Researcher: The target is a bacterial PilZ domain-containing protein, and the binder is a helical minibinder of 66 residues.

Target sequence: MISLRKSRYRGRVIVGPTHHLLRANRTKSHVGLGEKRRFRRFQAPQNAFALLRGPDGRLGQIIDISRGGLAFRYVGNGGQPKRSFQMDIFLANNGFRLEKVSFRTVSDFEVSKQGLANSVILRRRGVQFDELDQAHVSRLEYFIENYALGAVS

Starting binder: MKEILKELKKKAENMSDEEIFYVLMGRVDDYYKENGPSEEDIDDLVKLLMVVYRLIEERERRRRKQ

This is the structural model for those sequences.
Amino acid sequence: MISLRKSRYRGRVIVGPTHHLLRANRTKSHVGLGEKRRFRRFQAPQNAFALLRGPDGRLGQIIDISRGGLAFRYVGNGGQPKRSFQMDIFLANNGFRLEKVSFRTVSDFEVSKQGLANSVILRRRGVQFDELDQAHVSRLEYFIENYALGAVS
Amino acid sequence: MKEILKELKKKAENMSDEEIFYVLMGRVDDYYKENGPSEEDIDDLVKLLMVVYRLIEERERRRRKQ
């Protein structure tokens, strides 16, 4: 259908959705990191939780959070949740909730064993949020500004 | 969810706050492992966590009061 329209102009072309939607000049402002970490991370308060939605849903305690993602720890005895792609973020003390945040997993590893004979396996999962709509962005930024603790680097 | 709370209340006096949390996480995981939480279950889980957090907060207050 659209064969090679991209070579007509040096810059803006009426091209398909993936043309240069990812602006080249935007990527230059965030150099230096293979992780593409754009946002500072902050320590989460102790009462912050993530609930994974879906068939193998899990409750986790959020460790740190940023505009672009978070990490949480959870009990890994039942294996790693692999069929959850949305989570709820909430505080247990005041009713804050941010529901149905789409994410992808970027890391998941064992961090400790606890209990008698090391019977409880604790795991840490890092996630990146998928594209957030403006309502989600506003709620997430509110959470970070008002409830997150010190920066973790 | 009330059964999870009853279990935690019985055991909590001999547990650290961290132990309470991962017992809670483990019981929630066992409860949902085949089907995941429904919308109704999510609301109930949030309520359970609010109660557990208040329990932990009360324990911390008692331990810090000297």

Where do they meet?

Modeller: The binder's second and third helices lie across target strands carrying Phe49, Leu51, Leu59 and Phe90, with arginines and loops nearby. Every structure and change in binding here is a prediction rather than a measurement. Each round is compared with the parent, the best design so far.

Researcher: Is predicted binding gained or reduced with the binder swap Val46→Gly?

Modeller: Reduced. Val46, on the third helix, rests against target Phe90. Glycine leaves no reliable pose, perhaps because it removes that hydrophobic contact and makes the helix more flexible.

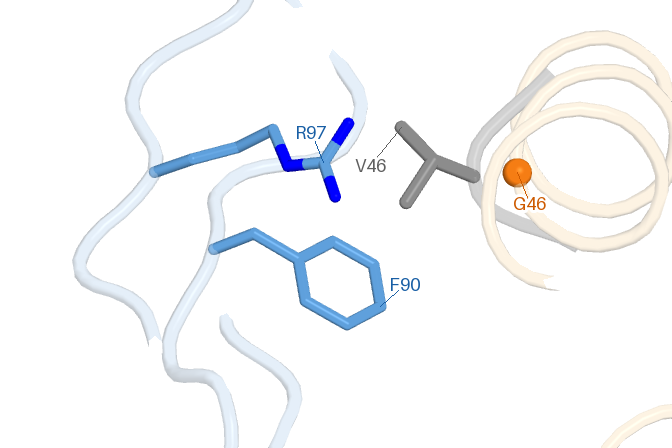
Val46→Gly overlaid on the parent's pose, with the old side chain gray, the new residue orange, and target Phe90 and Arg97 blue. These views use one predicted model apiece and draw its polar contacts as dashes; the text goes by what most predictions agree on, which may be fewer bonds.

Researcher: In the model, does Val46→Ala tighten or loosen the complex?

Modeller: It loosens it, and the binder's placement is uncertain. Alanine suits a helix well, so the likelier problem is that its methyl group is too small to cover target Phe90.

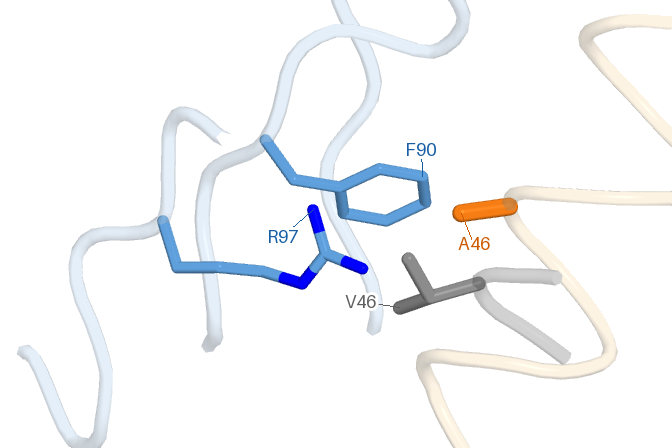
Val46→Ala beside target Phe90 and Arg97.

Researcher: With Val46→Leu, would the modelled complex be more or less stable?

Modeller: Less stable, again without a dependable pose. Leucine is hydrophobic but longer and differently branched. Since smaller and larger residues both lose, the space beside target Phe90 seems to suit valine's shape. Val46 stays.

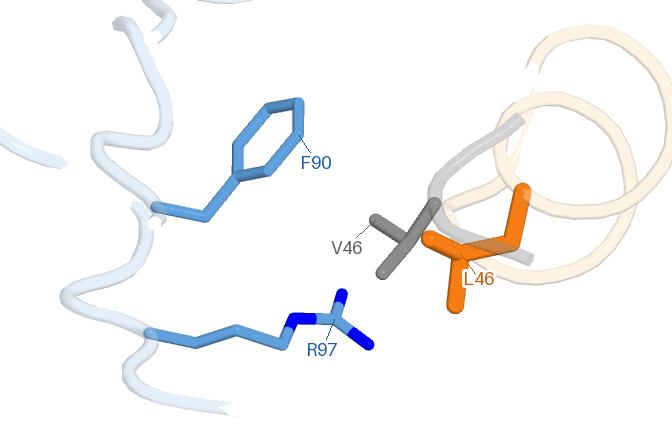
Val46→Leu overlaid on the parent's pose, near target Phe90 and Arg97.

Researcher: Rate Met25→Glu for predicted binding: helps, hurts, or neutral?

Modeller: Hurts. Met25, on the second helix, lies against target Leu59, Tyr74 and Val75. The glutamate variant cannot be placed with confidence, plausibly because burying a charge on that largely nonpolar patch is costly.

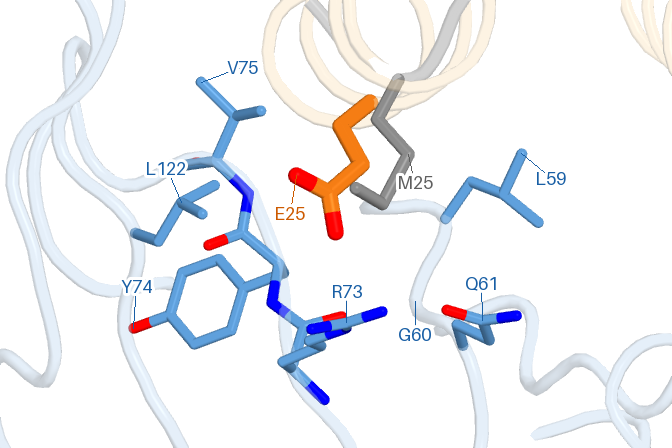
Met25→Glu overlaid on the parent's pose, with target residues including Leu59, Tyr74 and Val75.

Researcher: Would Ile56→Phe disrupt binding?

Modeller: No, predicted binding looks undisturbed. Ile56, on the third helix, only grazes target Gln46, and phenylalanine finds no lasting partner. Elsewhere, binder Tyr22 trades packing against target Gln114 and Val120 for a hydrogen bond to target Arg73. With no net benefit, the starting design remains the parent.

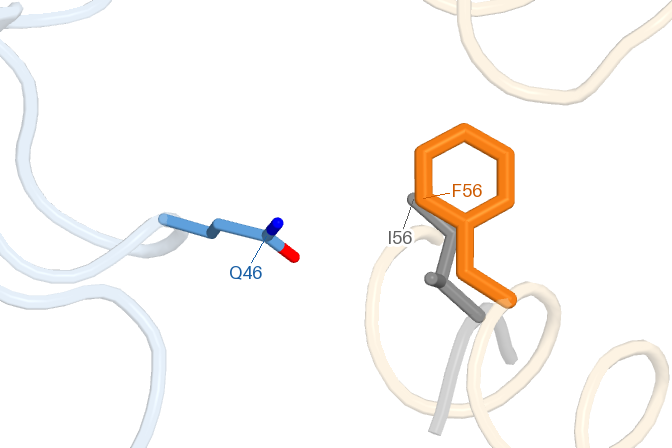
Ile56→Phe beside target Gln46.

Researcher: Is Phe21→Thr harmful or helpful to the modelled complex?

Modeller: Helpful, and it is carried forward. On the second helix, Phe21 touches target Phe49 and Gln61, while the smaller threonine keeps only Phe49. Binder Met25 picks up target Gln61 and lets go of Tyr74. Binder Tyr22 leaves target Gln114 and Val120 for Leu116 and a hydrogen bond to Arg73. Removing the bulky ring may let its neighbours settle better against the target.

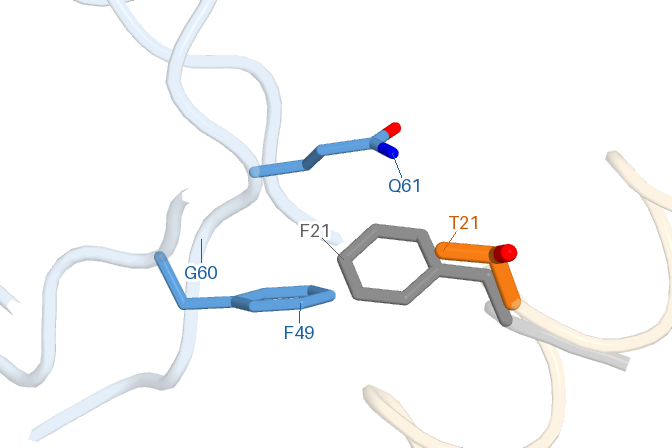
Phe21→Thr with target Phe49, Gly60 and Gln61.

Researcher: Is computed binding gained or reduced with Pro37→Met?

Modeller: Gained, by a large margin, so this becomes the parent. Position 37 is in the loop between the binder's contacting helices, and both residues touch target Leu51. The new contacts come from binder Tyr32, which now lies against target Gly57 and hydrogen-bonds to the backbone of target Leu52 and Gly54. Replacing the rigid proline may free the loop enough for that tyrosine to dock.

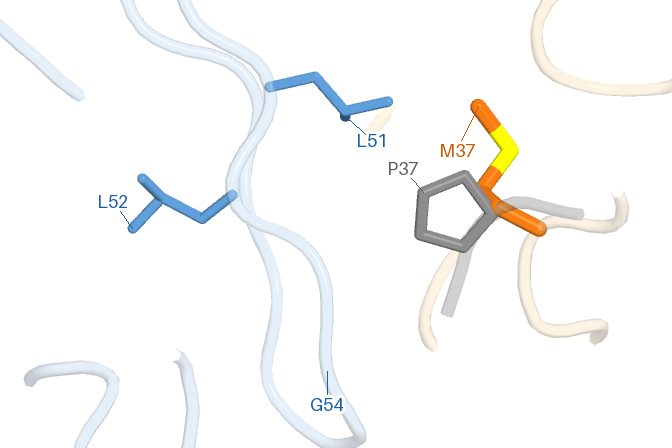
Pro37→Met with target Leu51, Leu52 and Gly54.

Researcher: Does Leu45→Lys tighten or loosen the modelled complex?

Modeller: It loosens it greatly. Leu45, on the third helix, nestles against target Leu51 and Leu59, and with lysine no trustworthy pose emerges. Those leucine side chains cannot compensate a buried charge, which probably explains the loss.

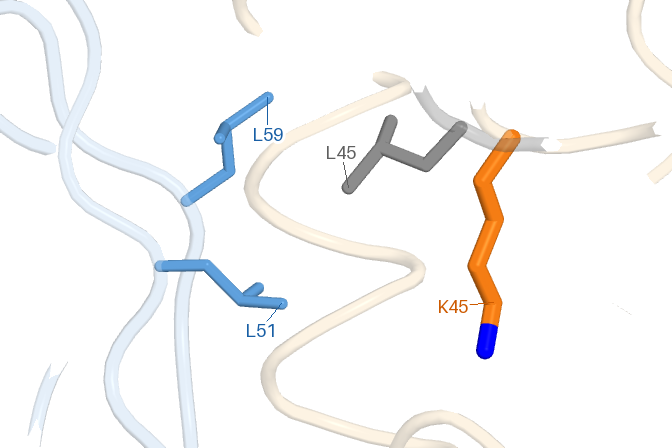
Leu45→Lys overlaid on the parent's pose, beside target Leu51 and Leu59.

Researcher: If Asp29→Ser and Glu57→Pro went in together, would the complex be more or less stable?

Modeller: Far less stable, by prediction. On the second helix, serine keeps aspartate's contact with target Arg58 and its hydrogen bond to the backbone of target Leu59. Binder position 57 has no persistent contact either way. Binder Met37 gains target Arg53, but Tyr32 loses its hydrogen bonds to the target backbone, and Tyr22 its bond to target Arg73. Proline could distort the third helix, though the effects of these swaps cannot be separated. Neither is kept.

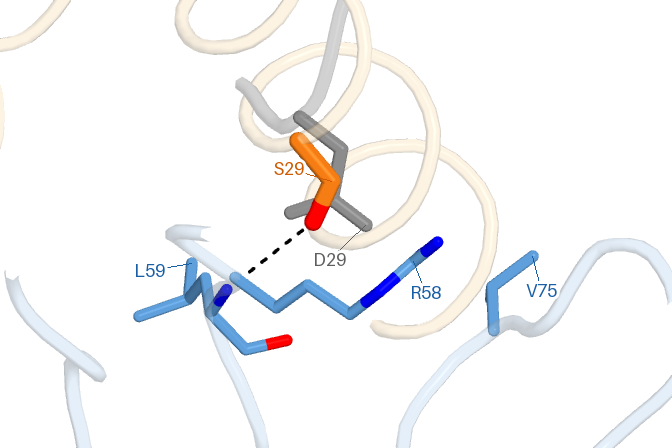
Asp29→Ser with target Arg58, Leu59 and Val75.

Researcher: How does Glu19→Asp rate: helps, hurts, or neutral?

Modeller: Neutral in the prediction, so the parent stands. Glu19, on the second helix, reaches target Leu116, whereas the shorter aspartate holds no contact. Binder Tyr22 also loses its hydrogen bond to target Arg73, suggesting that neither interaction contributes much.

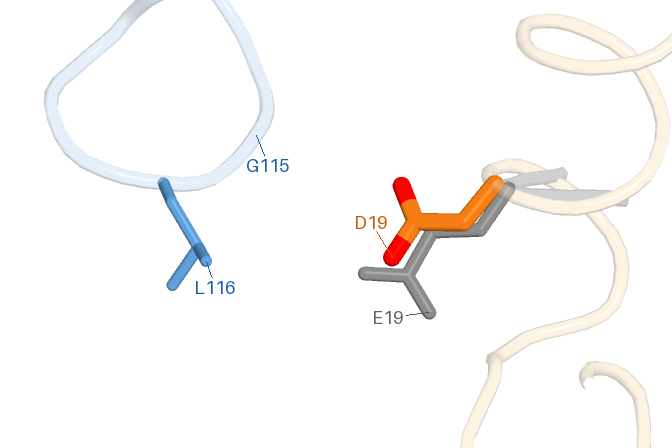
Glu19→Asp near target Gly115 and Leu116.

Researcher: Would Leu49→Phe in the binder disrupt binding?

Modeller: Yes, predicted binding weakens. Binder Leu49, on the third helix, sits among target Phe49, Leu59 and Phe90. The ring keeps these and adds target Ala92, but binder Met25 loses target Val75, and binder Leu45 loses target Leu59. The extra bulk may prop the surfaces apart, gaining contact locally at its neighbours' expense.

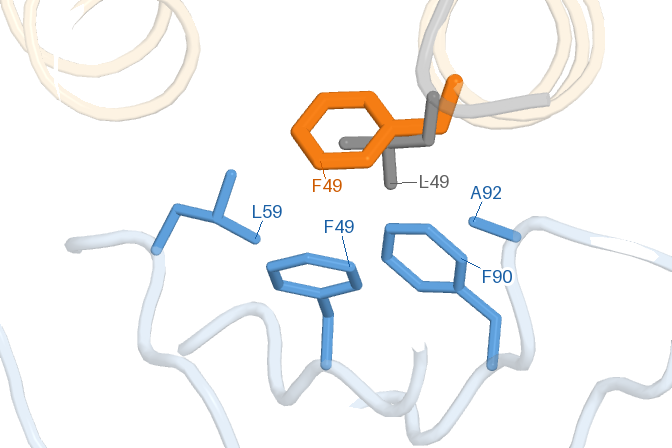
Binder Leu49→Phe among target Phe49, Leu59, Phe90 and Ala92.

Researcher: Is Met25→Gln harmful or helpful to the predicted complex?

Modeller: Very harmful. In this parent, Met25 spans target Leu59, Gly60, Gln61, Tyr74 and Val75. Glutamine gives up all that for a hydrogen bond to target Arg58, while binder Tyr22 loses target Arg73 and Leu122. Glutamine is uncharged and close to methionine in size, so together with the glutamate result, this suggests that polarity itself is unwelcome here.

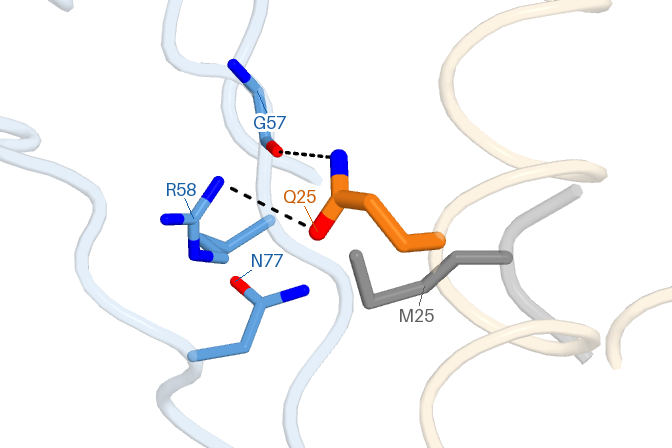
Met25→Gln, with the parent overlaid on the new pose, near target Gly57, Arg58 and Asn77.

Researcher: Is expected binding gained or reduced with binder Leu49→Glu?

Modeller: Sharply reduced, with no convincing pose. A carboxylate would probably shed water without finding a partner among target Phe49, Leu59 and Phe90. Leucine stays, apparently suiting this spot in both size and hydrophobicity.

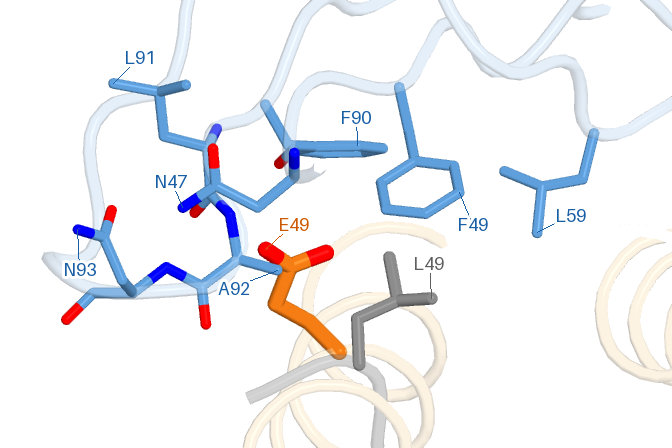
Binder Leu49→Glu overlaid on the parent's pose, with target residues including Phe49, Leu59 and Phe90.

Researcher: In the model, do Lys47→Asp and Tyr53→Asn together tighten or loosen the complex?

Modeller: They tighten it, and both third-helix swaps enter the parent. Binder Tyr53 leans on target Asn47, Phe49 and Ala92. Asparagine instead hydrogen-bonds to target Asn47 and touches Ala92 and Asn93, while binder Met50 gains target Gly95. A small amide may suit these polar loops better than a large ring. Binder position 47 has no regular partner before or after, but its charge reversal could still matter, so the credit belongs to the pair.

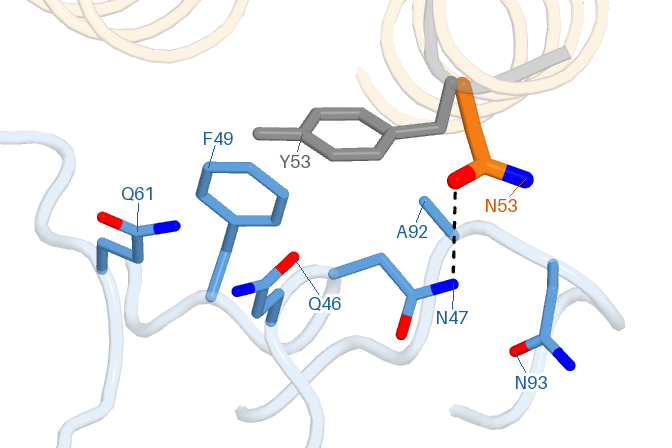
Tyr53→Asn with target residues including Asn47, Phe49, Ala92 and Asn93.

Researcher: With Tyr22→Ile, would the predicted complex be more or less stable?

Modeller: About equally stable. On the second helix, isoleucine keeps tyrosine's contact with target Leu122 and adds Val120, while binder Met25 loses target Phe49, Tyr74 and Val75. The contacts don't clearly explain why this comes out even. Tyr22 stays.

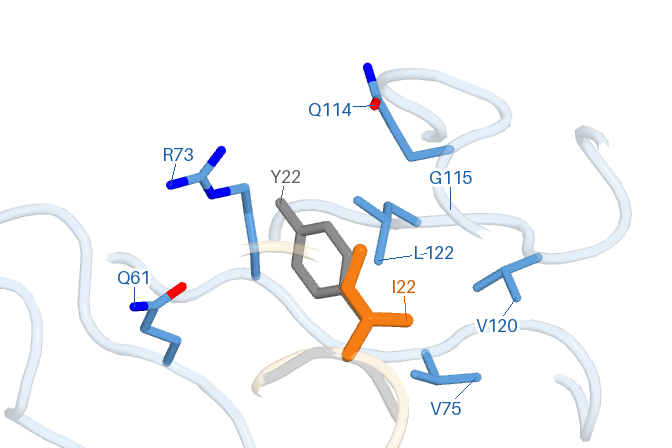
Tyr22→Ile with target residues including Val75, Val120 and Leu122.

Researcher: Rate Glu18→Asn in the model: helps, hurts, or neutral?

Modeller: Neutral, and it is not adopted. Glu18, on the second helix, forms a salt bridge with target Arg73 in the starting design, but in this parent it has no settled contact, and neither does asparagine. There seems to be little to lose.

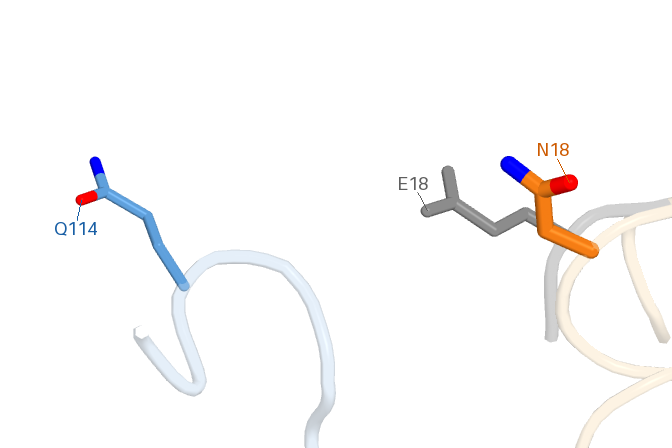
Glu18→Asn near target Gln114.

Researcher: Would Glu57→Gln disrupt binding?

Modeller: No, computed binding is about the same, and the parent is unchanged. Glu57, on the third helix, just brushes target Asn93, and glutamine makes no sustained contact. Both suit a helix, and the charge appears dispensable at this edge.

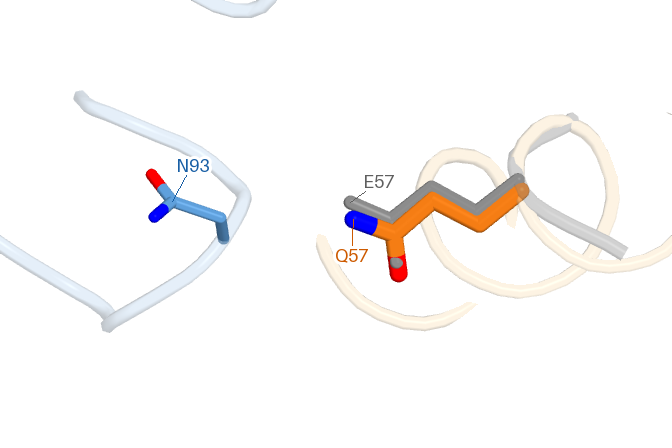
Glu57→Gln near target Asn93.

Researcher: Which design comes out best overall?

Modeller: The one carrying Phe21→Thr, Pro37→Met, Lys47→Asp and Tyr53→Asn, which is predicted to bind far better than the start.

Its sequence: MKEILKELKKKAENMSDEEITYVLMGRVDDYYKENGMSEEDIDDLVDLLMVVNRLIEERERRRRKQ

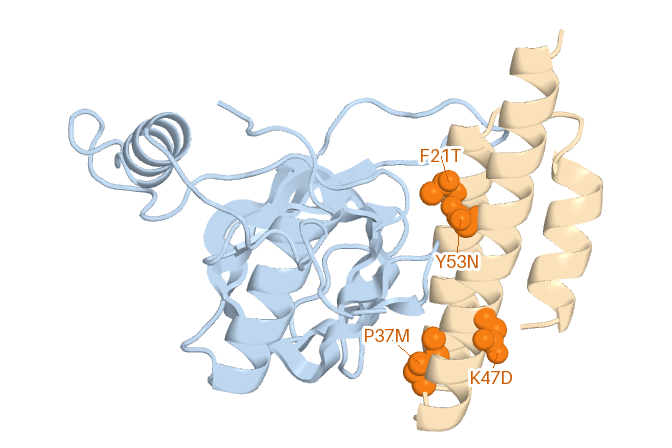
The final complex, with the target pale blue, the binder pale orange, and side chains that differ from the start as orange spheres.

Researcher: What does this target want from a binder?

Modeller: The predictions favor a closely fitted hydrophobic centre. Binder Met25 covers the target patch around Leu59, Tyr74 and Val75, while binder Val28, Ile42, Leu45, Val46 and Leu49 together cover target Phe49, Leu51, Leu59 and Phe90. Among the residues compared, the binder does best with methionine at 25, valine at 46 and leucine at 45 and 49.

Around that centre, the favored binder has a small threonine at 21, methionine in the loop at 37, and Asn53 together with Asp47. Its Asp29 and Tyr32 hydrogen-bond to the target backbone, and its Glu39 and Asp43 form salt bridges with target Arg53 and Arg97, though no round isolates these interactions. Binder positions 18, 19, 22 and 56 tolerate the swaps tried, as 57 does glutamine.

The predictions argue against polar side chains at binder position 25, charges at 45 or 49, shrinking or enlarging Val46, a bulky ring at 49, and serine at 29 combined with proline at 57.